The target was a WYL domain-containing protein, possibly a single domain of it: MPAPSRPLPRPFSYHWGNGRVVEEASYTGRHHEPAIQLLEYDDGEAAGSWSIRFCFYNKEGRFQRSPLVVSEDELEGLRATLAQTPRLRALLRRLVQED

The starting design was a 79-residue minibinder: MSKKERKLRRFGRKQGRLVAAIDEQVEKGNAEAAKEILAEIKRQVAKIPPELDDEVRDELLAYYEDAFEEYDRVIKAIS

Predicted complex (target, then binder):
Amino acid sequence: MPAPSRPLPRPFSYHWGNGRVVEEASYTGRHHEPAIQLLEYDDGEAAGSWSIRFCFYNKEGRFQRSPLVVSEDELEGLRATLAQTPRLRALLRRLVQED
Amino acid sequence: MSKKERKLRRFGRKQGRLVAAIDEQVEKGNAEAAKEILAEIKRQVAKIPPELDDEVRDELLAYYEDAFEEYDRVIKAIS
């Protein structure tokens, strides 16, 4: 029986803004559960923007510290540098491309 | 919006003001002032309402644990 997923939407709070986690893709792996989440801000300095949070949960379902939270501007910066890393870019393309 | 979510938003706005203040003191090299602000940030985190859902609280506290370590490191660097 699949376990209940984490609630969506659910609130979050960072010092640069508040909002809700509105989407989550996750996979229960052998050692941990990697996740990619969409954070939408509606309050604070970041209001009206979004972030992608790359994170993971341990086997007990606990959120692990030091997630990578990528703002809209930071994602664009990373995108610009991926032109110099073709193997990495190809793998990331496979991650997001549907067939 | 729920009462729990409104409380979290008020907490977040207060932390935003405190972080702006500590960043200013760090930029000026005022280590003792920055330490005092960090202590206030920690006091406010200790007051996070217990009624928050476990998932929300867990994610929130993980962030502040990282933030506390980073500010400790930054303050030592300007001391």

The site combined target strand residues, notably Arg10 to Tyr14, with loops carrying His15, Trp16, Phe63, Arg65 and Ser66. Binder helix 1 lay against target Pro11 and Ser13 and formed salt bridges with target Arg20, Asp42 and Asp43. Binder helix 3 met the target's aromatic residues and set acidic side chains against its Arg10, Arg53 and Arg65. All structures and binding effects described here were computed, not measured.

Step 1 applied R13A+Y63N to the starting sequence, the initial working design. Binder Arg13 had formed a salt bridge with target Asp43, while Tyr63 touched target Tyr14 and Trp16 and hydrogen-bonded to His15. The pair was predicted to impair binding. Ala13 only grazed target Asn18, and Asn63 hydrogen-bonded to target Tyr14 and the Ser13 backbone. These bonds apparently did not repay the lost charge pairing and aromatic contact.

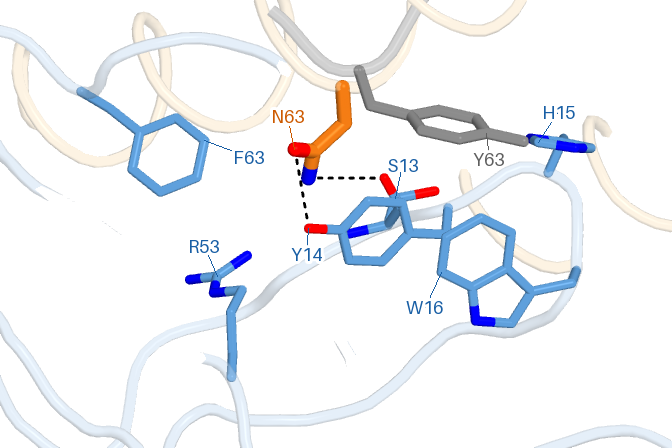
Y63N is shown near target Tyr14, His15 and Trp16, with the old side chain gray, the new one orange and target residues blue. In every panel, a dashed line is a polar contact in that particular model; the description keeps to bonds found in a majority of the models.

Step 2 tested E5K+G12K. Binder Glu5 had rested on target Pro11 and paired with Arg20, and Gly12 lightly touched target Ser13 and Asn18. This variant came out far behind in the prediction. It could not be placed reliably, perhaps because Lys5 repelled target Arg20 or Lys12 needed more room than glycine had left.

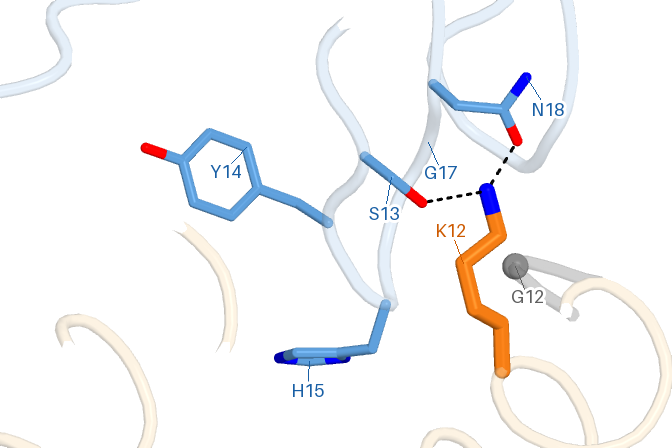
G12K is shown beside target Ser13, Gly17 and Asn18.

In step 3, V19I+E59W changed binder Val19, which lay against target His15, and Glu59, which bridged target Arg10 and Arg53, hydrogen-bonded to Tyr57 and touched Phe63. The result was expected to be a much weaker binder. No dependable complex emerged. Replacing a well-paired carboxylate with a bulky neutral ring seemed the likelier cause, although neither mutation was tested alone.

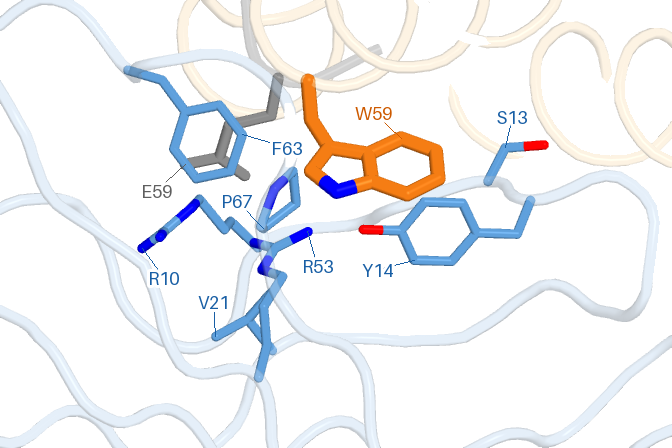
E59W is overlaid on the earlier design's pose, near target Arg10, Arg53 and Phe63.

Step 4 introduced L60N+D66G. Binder Leu60 had contacted target Ser13, while Asp66 paired with target Arg65 and hydrogen-bonded to the side chain and backbone of Ser66. The combination was predicted to be damaging. Asn60 reached target Phe12 and bonded to the Ser13 backbone, but Gly66 scarcely met target Arg65. Losing the aspartate's polar network, and placing flexible glycine in a helix, plausibly outweighed the gains.

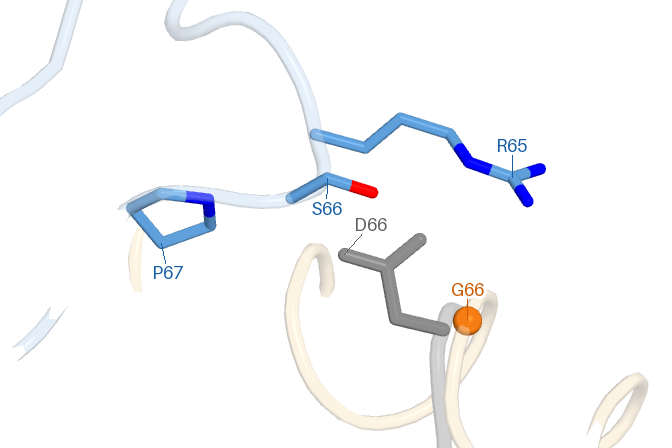
D66G is shown with target Arg65, Ser66 and Pro67.

Step 5, V19T+A62Y, altered binder Val19, next to target His15, and Ala62, which sat against target Phe63 and Arg65. It was predicted to impair binding severely. The binder's placement became uncertain. Tyrosine may have been too large for the alanine's space, and threonine may have weakened a nonpolar contact.

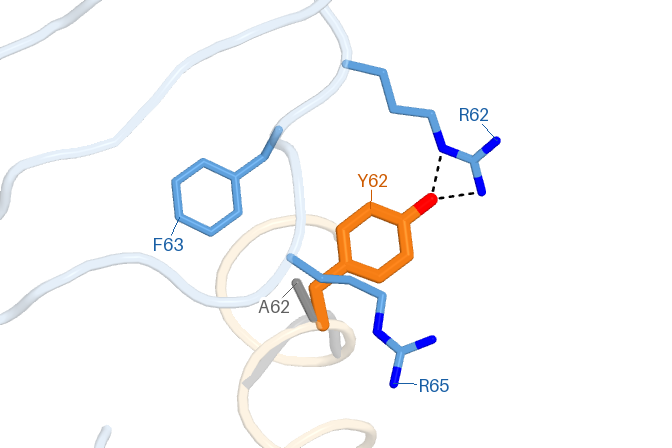
A62Y appears beside target Arg62, Phe63 and Arg65.

Step 6 combined Y63N+D66S, replacing the binder's ring against target Tyr14 and Trp16 and its carboxylate at target Arg65 and Ser66. The variant fell far behind in the prediction and had no trustworthy bound arrangement. Shortening both side chains probably loosened neighboring attachment points on helix 3 at once.

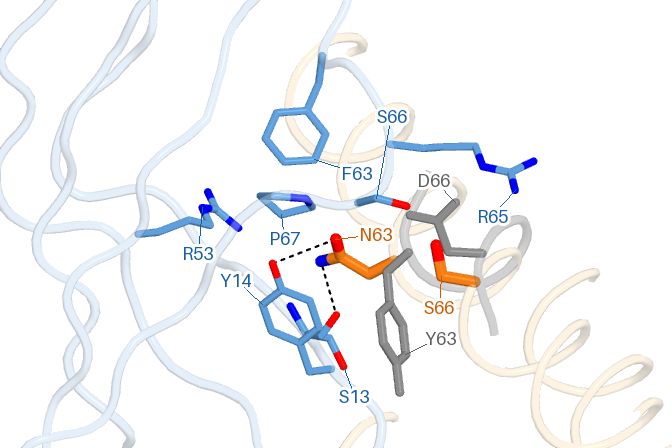
Y63N+D66S is shown with target Tyr14, Arg65 and Ser66.

Step 7 tested Y63H+E65W. Binder Tyr63 had touched target Tyr14 and Trp16 and hydrogen-bonded to His15, while Glu65 lay against target Arg65. The pair was predicted to improve binding greatly and entered the working design. His63 nestled against target Tyr14, His15 and Trp16 and bonded to the His15 backbone, and Trp65 rested on target Arg65. Binder Arg9 and Tyr64 gained contacts with target Asn18 and His15, respectively, although Asp66 lost its packing against target Arg65. The smaller imidazole may have fitted closer to the backbone, and an indole offers arginine a broad surface, but their contributions were not separated.

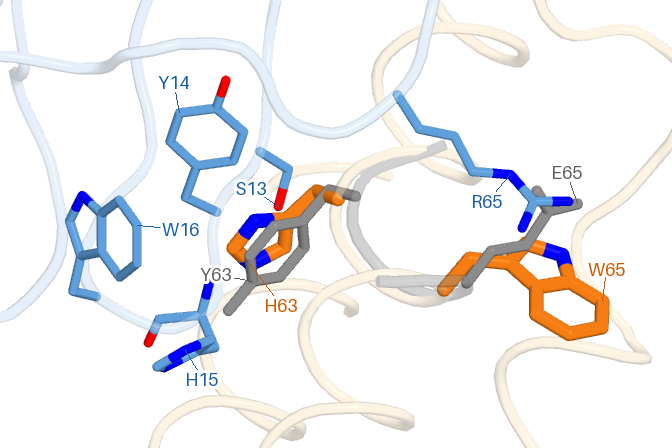
Y63H+E65W is shown with target Tyr14, His15, Trp16 and Arg65.

Step 8 added R9I+D66P to this working design. Binder Arg9 had contacted target Asn18 and paired with Asp42, close to the like-charged Arg20, and Asp66 hydrogen-bonded to target Ser66. A much weaker binder was expected. Its contacts could not be assigned reliably. Proline probably disturbed helix 3, compounding the removal of polar side chains at both positions.

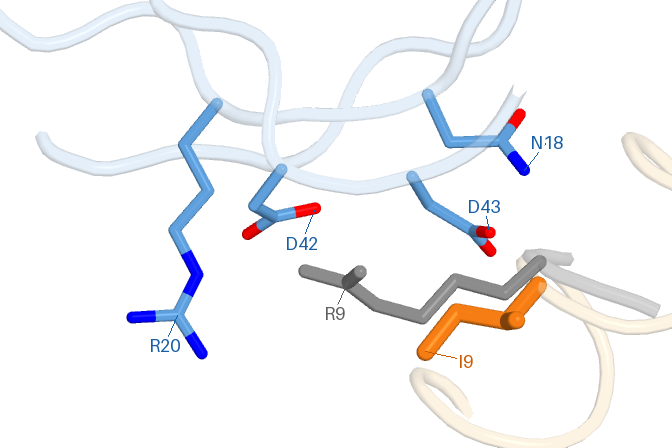
R9I is overlaid on the earlier design's pose, near target Asn18, Arg20 and Asp42.

In step 9, L60Q+A62K replaced binder Leu60, on target Ser13, and Ala62, on target Phe63 and Arg65. The mutations were predicted to be highly damaging, and the binding geometry was unresolved. Lysine may have brought unwelcome bulk and positive charge beside target Arg65, while glutamine gave up a hydrophobic surface.

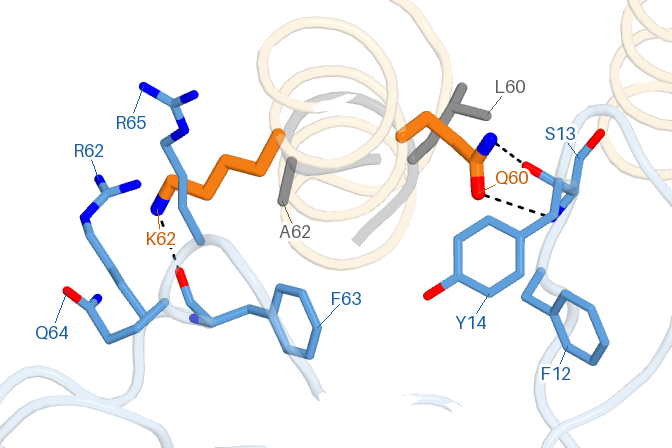
L60Q+A62K appears with target Ser13, Phe63 and Arg65.

Step 10, L8F+L60R, changed two binder leucines that contacted target Ser13, with Leu8 also touching target Pro11. The prediction put this variant far behind. Phe8 and Arg60 each merely brushed target Ser13, suggesting that these larger side chains could not reproduce the leucines' fit against the strand.

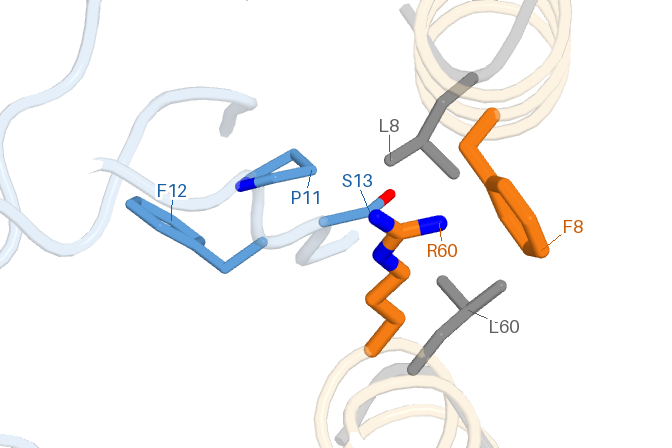
L8F+L60R is shown along target Pro11, Phe12 and Ser13.

Step 11 introduced H63F+D66L. Binder His63 had lain against target Tyr14 to Trp16 and bonded to the His15 backbone, while Asp66 bonded to target Ser66. Binding was predicted to be sharply impaired, with no credible placement on the target. Neither new side chain could form those hydrogen bonds, a likely source of the penalty.

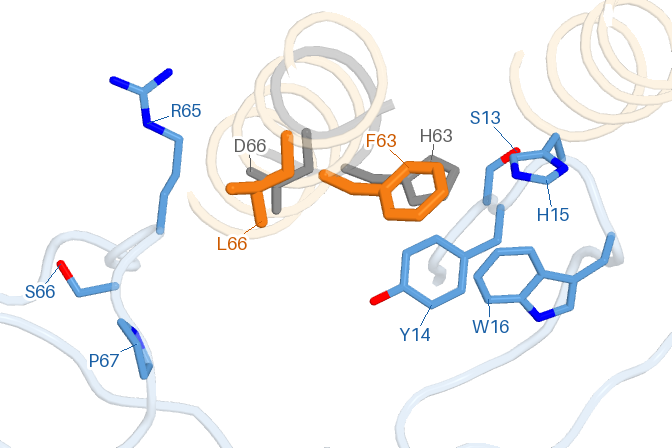
H63F+D66L is shown with target Tyr14, His15, Trp16 and Ser66.

Step 12 tested M1L+A67V at the edge of the interface, where binder Met1 grazed target Arg20 and Ala67 grazed target His15. The pair was predicted to be advantageous and joined Y63H+E65W in the working design. Leu1 and Val67 made the same marginal contacts as their predecessors, so the contacts did not explain the gain.

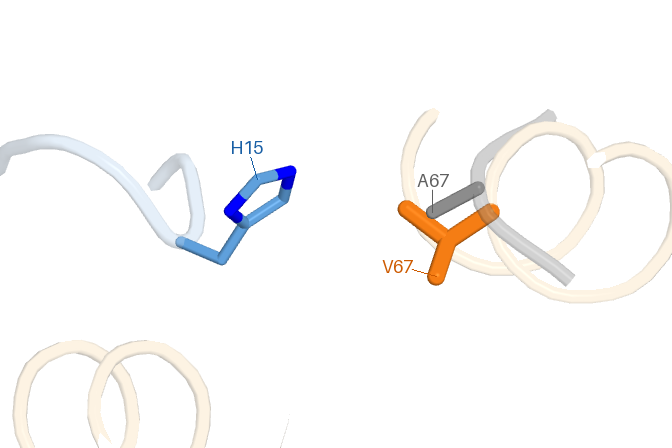
A67V is shown near target His15.

In step 13, E55L+H63Y changed binder Glu55, which lay on target Arg6 and Pro7, and restored tyrosine where His63 met target Tyr14 to Trp16. This was expected to be a far weaker binder. Leu55 touched target Arg6 and Arg10. Tyr63 hydrogen-bonded to target His15 but lacked histidine's backbone bond and packing there, a plausible reason for the decline.

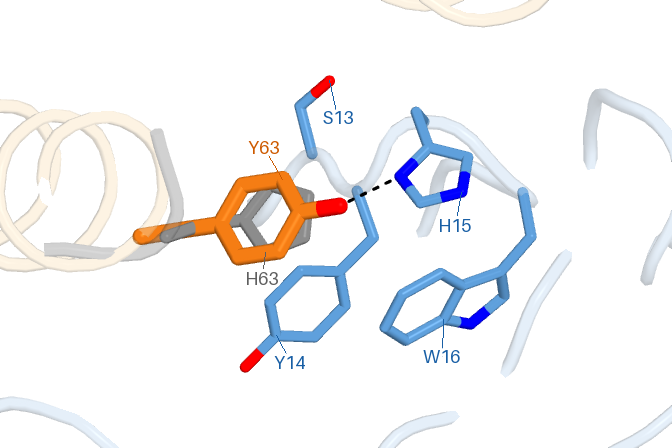
H63Y appears with target Ser13, Tyr14, His15 and Trp16.

Step 14 combined E36K+E55T. Binder Glu36, on helix 2, had no persistent target contact, and Glu55 touched target Arg6 and Pro7. The pair was predicted to be tolerated, leaving binding about level, and was not carried forward. Lys36 stayed out of the interface, while Thr55 met target Arg6 and Arg10, as Leu55 had. This suggested that position 55 did not need its charge, and pointed toward H63Y as the main liability in step 13.

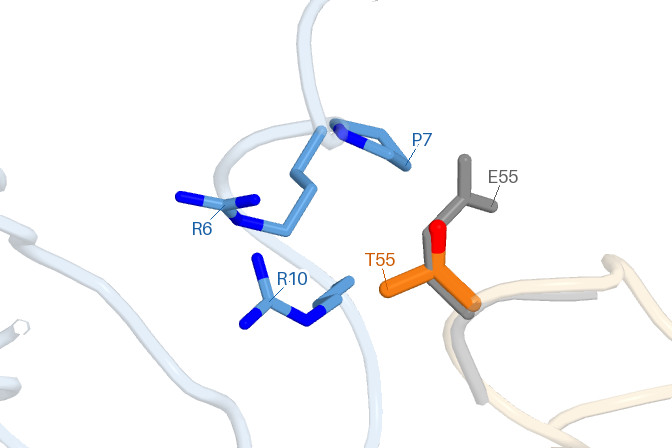
E55T is shown beside target Arg6, Pro7 and Arg10.

Step 15, R13V+Y64M, replaced binder Arg13, the partner of target Asp43, and Tyr64, which leaned on target His15. It came out far behind in the prediction. Val13 hardly reached target Asn18, and Met64 made no lasting target contact. Binder Arg9 picked up a salt bridge to target Asp43, but lost its backbone bond to target Asn18, and Glu5 parted from target Arg20. The rearranged charge pairs apparently could not offset these losses.

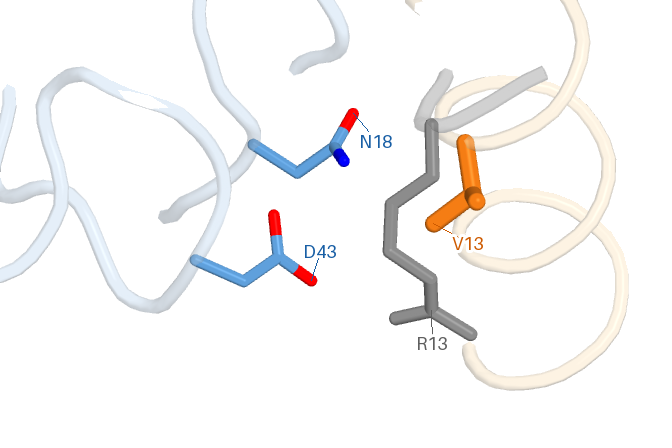
R13V is shown with target Asn18 and Asp43.

Step 16 tested L8M+H63L. Binder Leu8 had covered target Pro11 and Ser13, and His63 engaged target Tyr14 to Trp16. The pair was predicted to be very damaging. Met8 kept the leucine's contacts, adding target Phe12 and a bond from its own backbone to Ser13. Leu63 retained target Tyr14 and His15 but lost Trp16 and the backbone hydrogen bond, which probably mattered more.

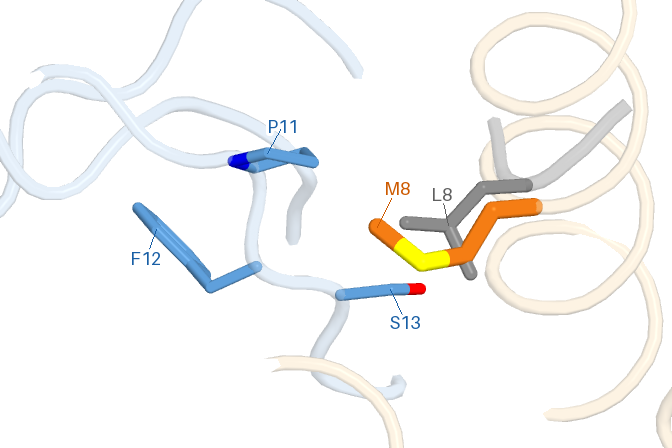
L8M appears along target Pro11, Phe12 and Ser13.

In step 17, R9A+E55W changed binder Arg9, which paired with target Asp42 and touched Asn18 and Asp43, and Glu55, on target Arg6 and Pro7. The variant was expected to be a weaker binder. Trp55 extended to target Ser5, while Ala9 held only target Asn18, and binder Glu5 lost its bridge to target Arg20. The missing salt bridges likely cost more than the extra packing returned.

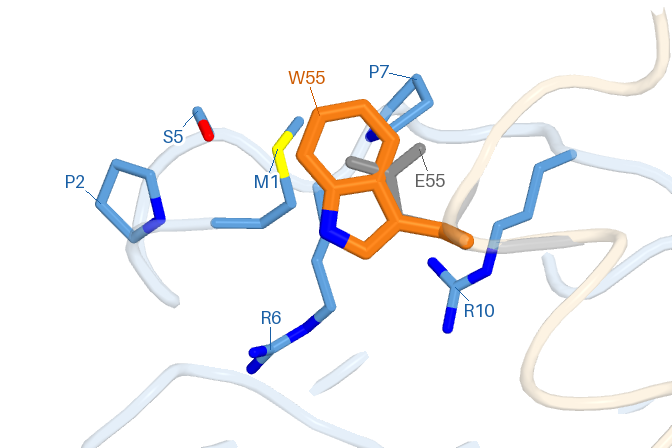
E55W is shown with target Ser5, Arg6, Pro7 and Arg10.

Step 18 introduced H63V+Y64S, where binder His63 had contacted target Tyr14 to Trp16 and Tyr64 had touched target His15. It was predicted to impair binding. Val63 retained only target Tyr14, and Ser64 had no stable target partner, so a looser hold on the target's His15 loop was the probable cause. Binder Asp58 gained contacts with target Arg62 and the Phe63 backbone, which may have softened the loss.

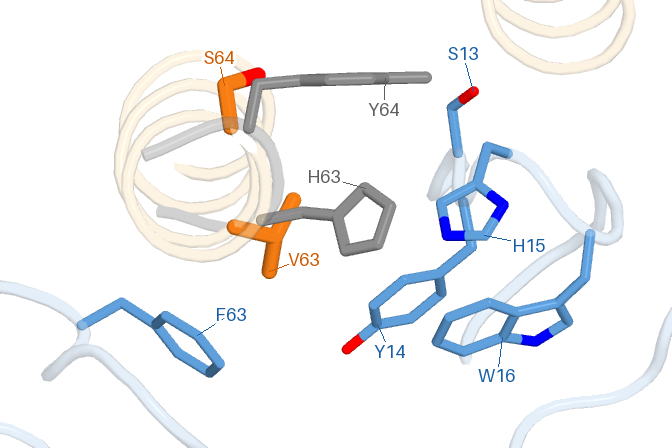
H63V+Y64S is shown with target Tyr14, His15 and Trp16.

The best design overall carried M1L+Y63H+E65W+A67V and was expected to be a much stronger binder than the starting design. Its interface was modelled with confidence, and its sequence was: LSKKERKLRRFGRKQGRLVAAIDEQVEKGNAEAAKEILAEIKRQVAKIPPELDDEVRDELLAHYWDVFEEYDRVIKAIS

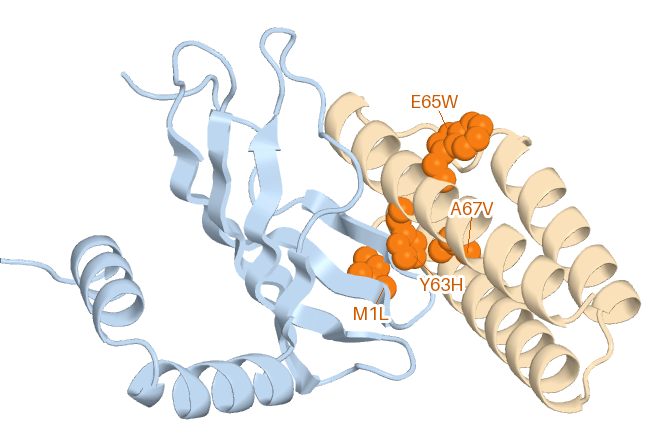
The whole final complex is shown with the target pale blue, the binder pale orange and the side chains of M1L+Y63H+E65W+A67V as orange spheres.

Because mutations came in pairs, preferences at single positions remained inferences. On binder helix 3, the predictions favored histidine at 63, a compact polar ring that fitted target Tyr14 to Trp16 and bonded to the His15 backbone, together with tryptophan at 65 against target Arg65 and tyrosine at 64 against target His15. They also favored carboxylates at 59, for target Arg10 and Arg53, and at 66, for target Arg65 and Ser66, with a small residue at 62. Along the target's Pro11 to Ser13 strand, they favored binder leucines at 8 and 60. On helix 1, they favored Glu5, Arg9 and Arg13 opposite target Arg20, Asp42 and Asp43, respectively. Binder Leu1 and Val67 helped jointly for unclear reasons, while positions 36 and 55 showed some latitude.

The predictions disfavored variants that removed those salt bridges, put bulky residues at binder positions 12 or 62, replaced His63 with tyrosine or a nonpolar side chain, or exchanged Asp66 for glycine, serine, leucine or proline. New contacts elsewhere did not make up for such changes.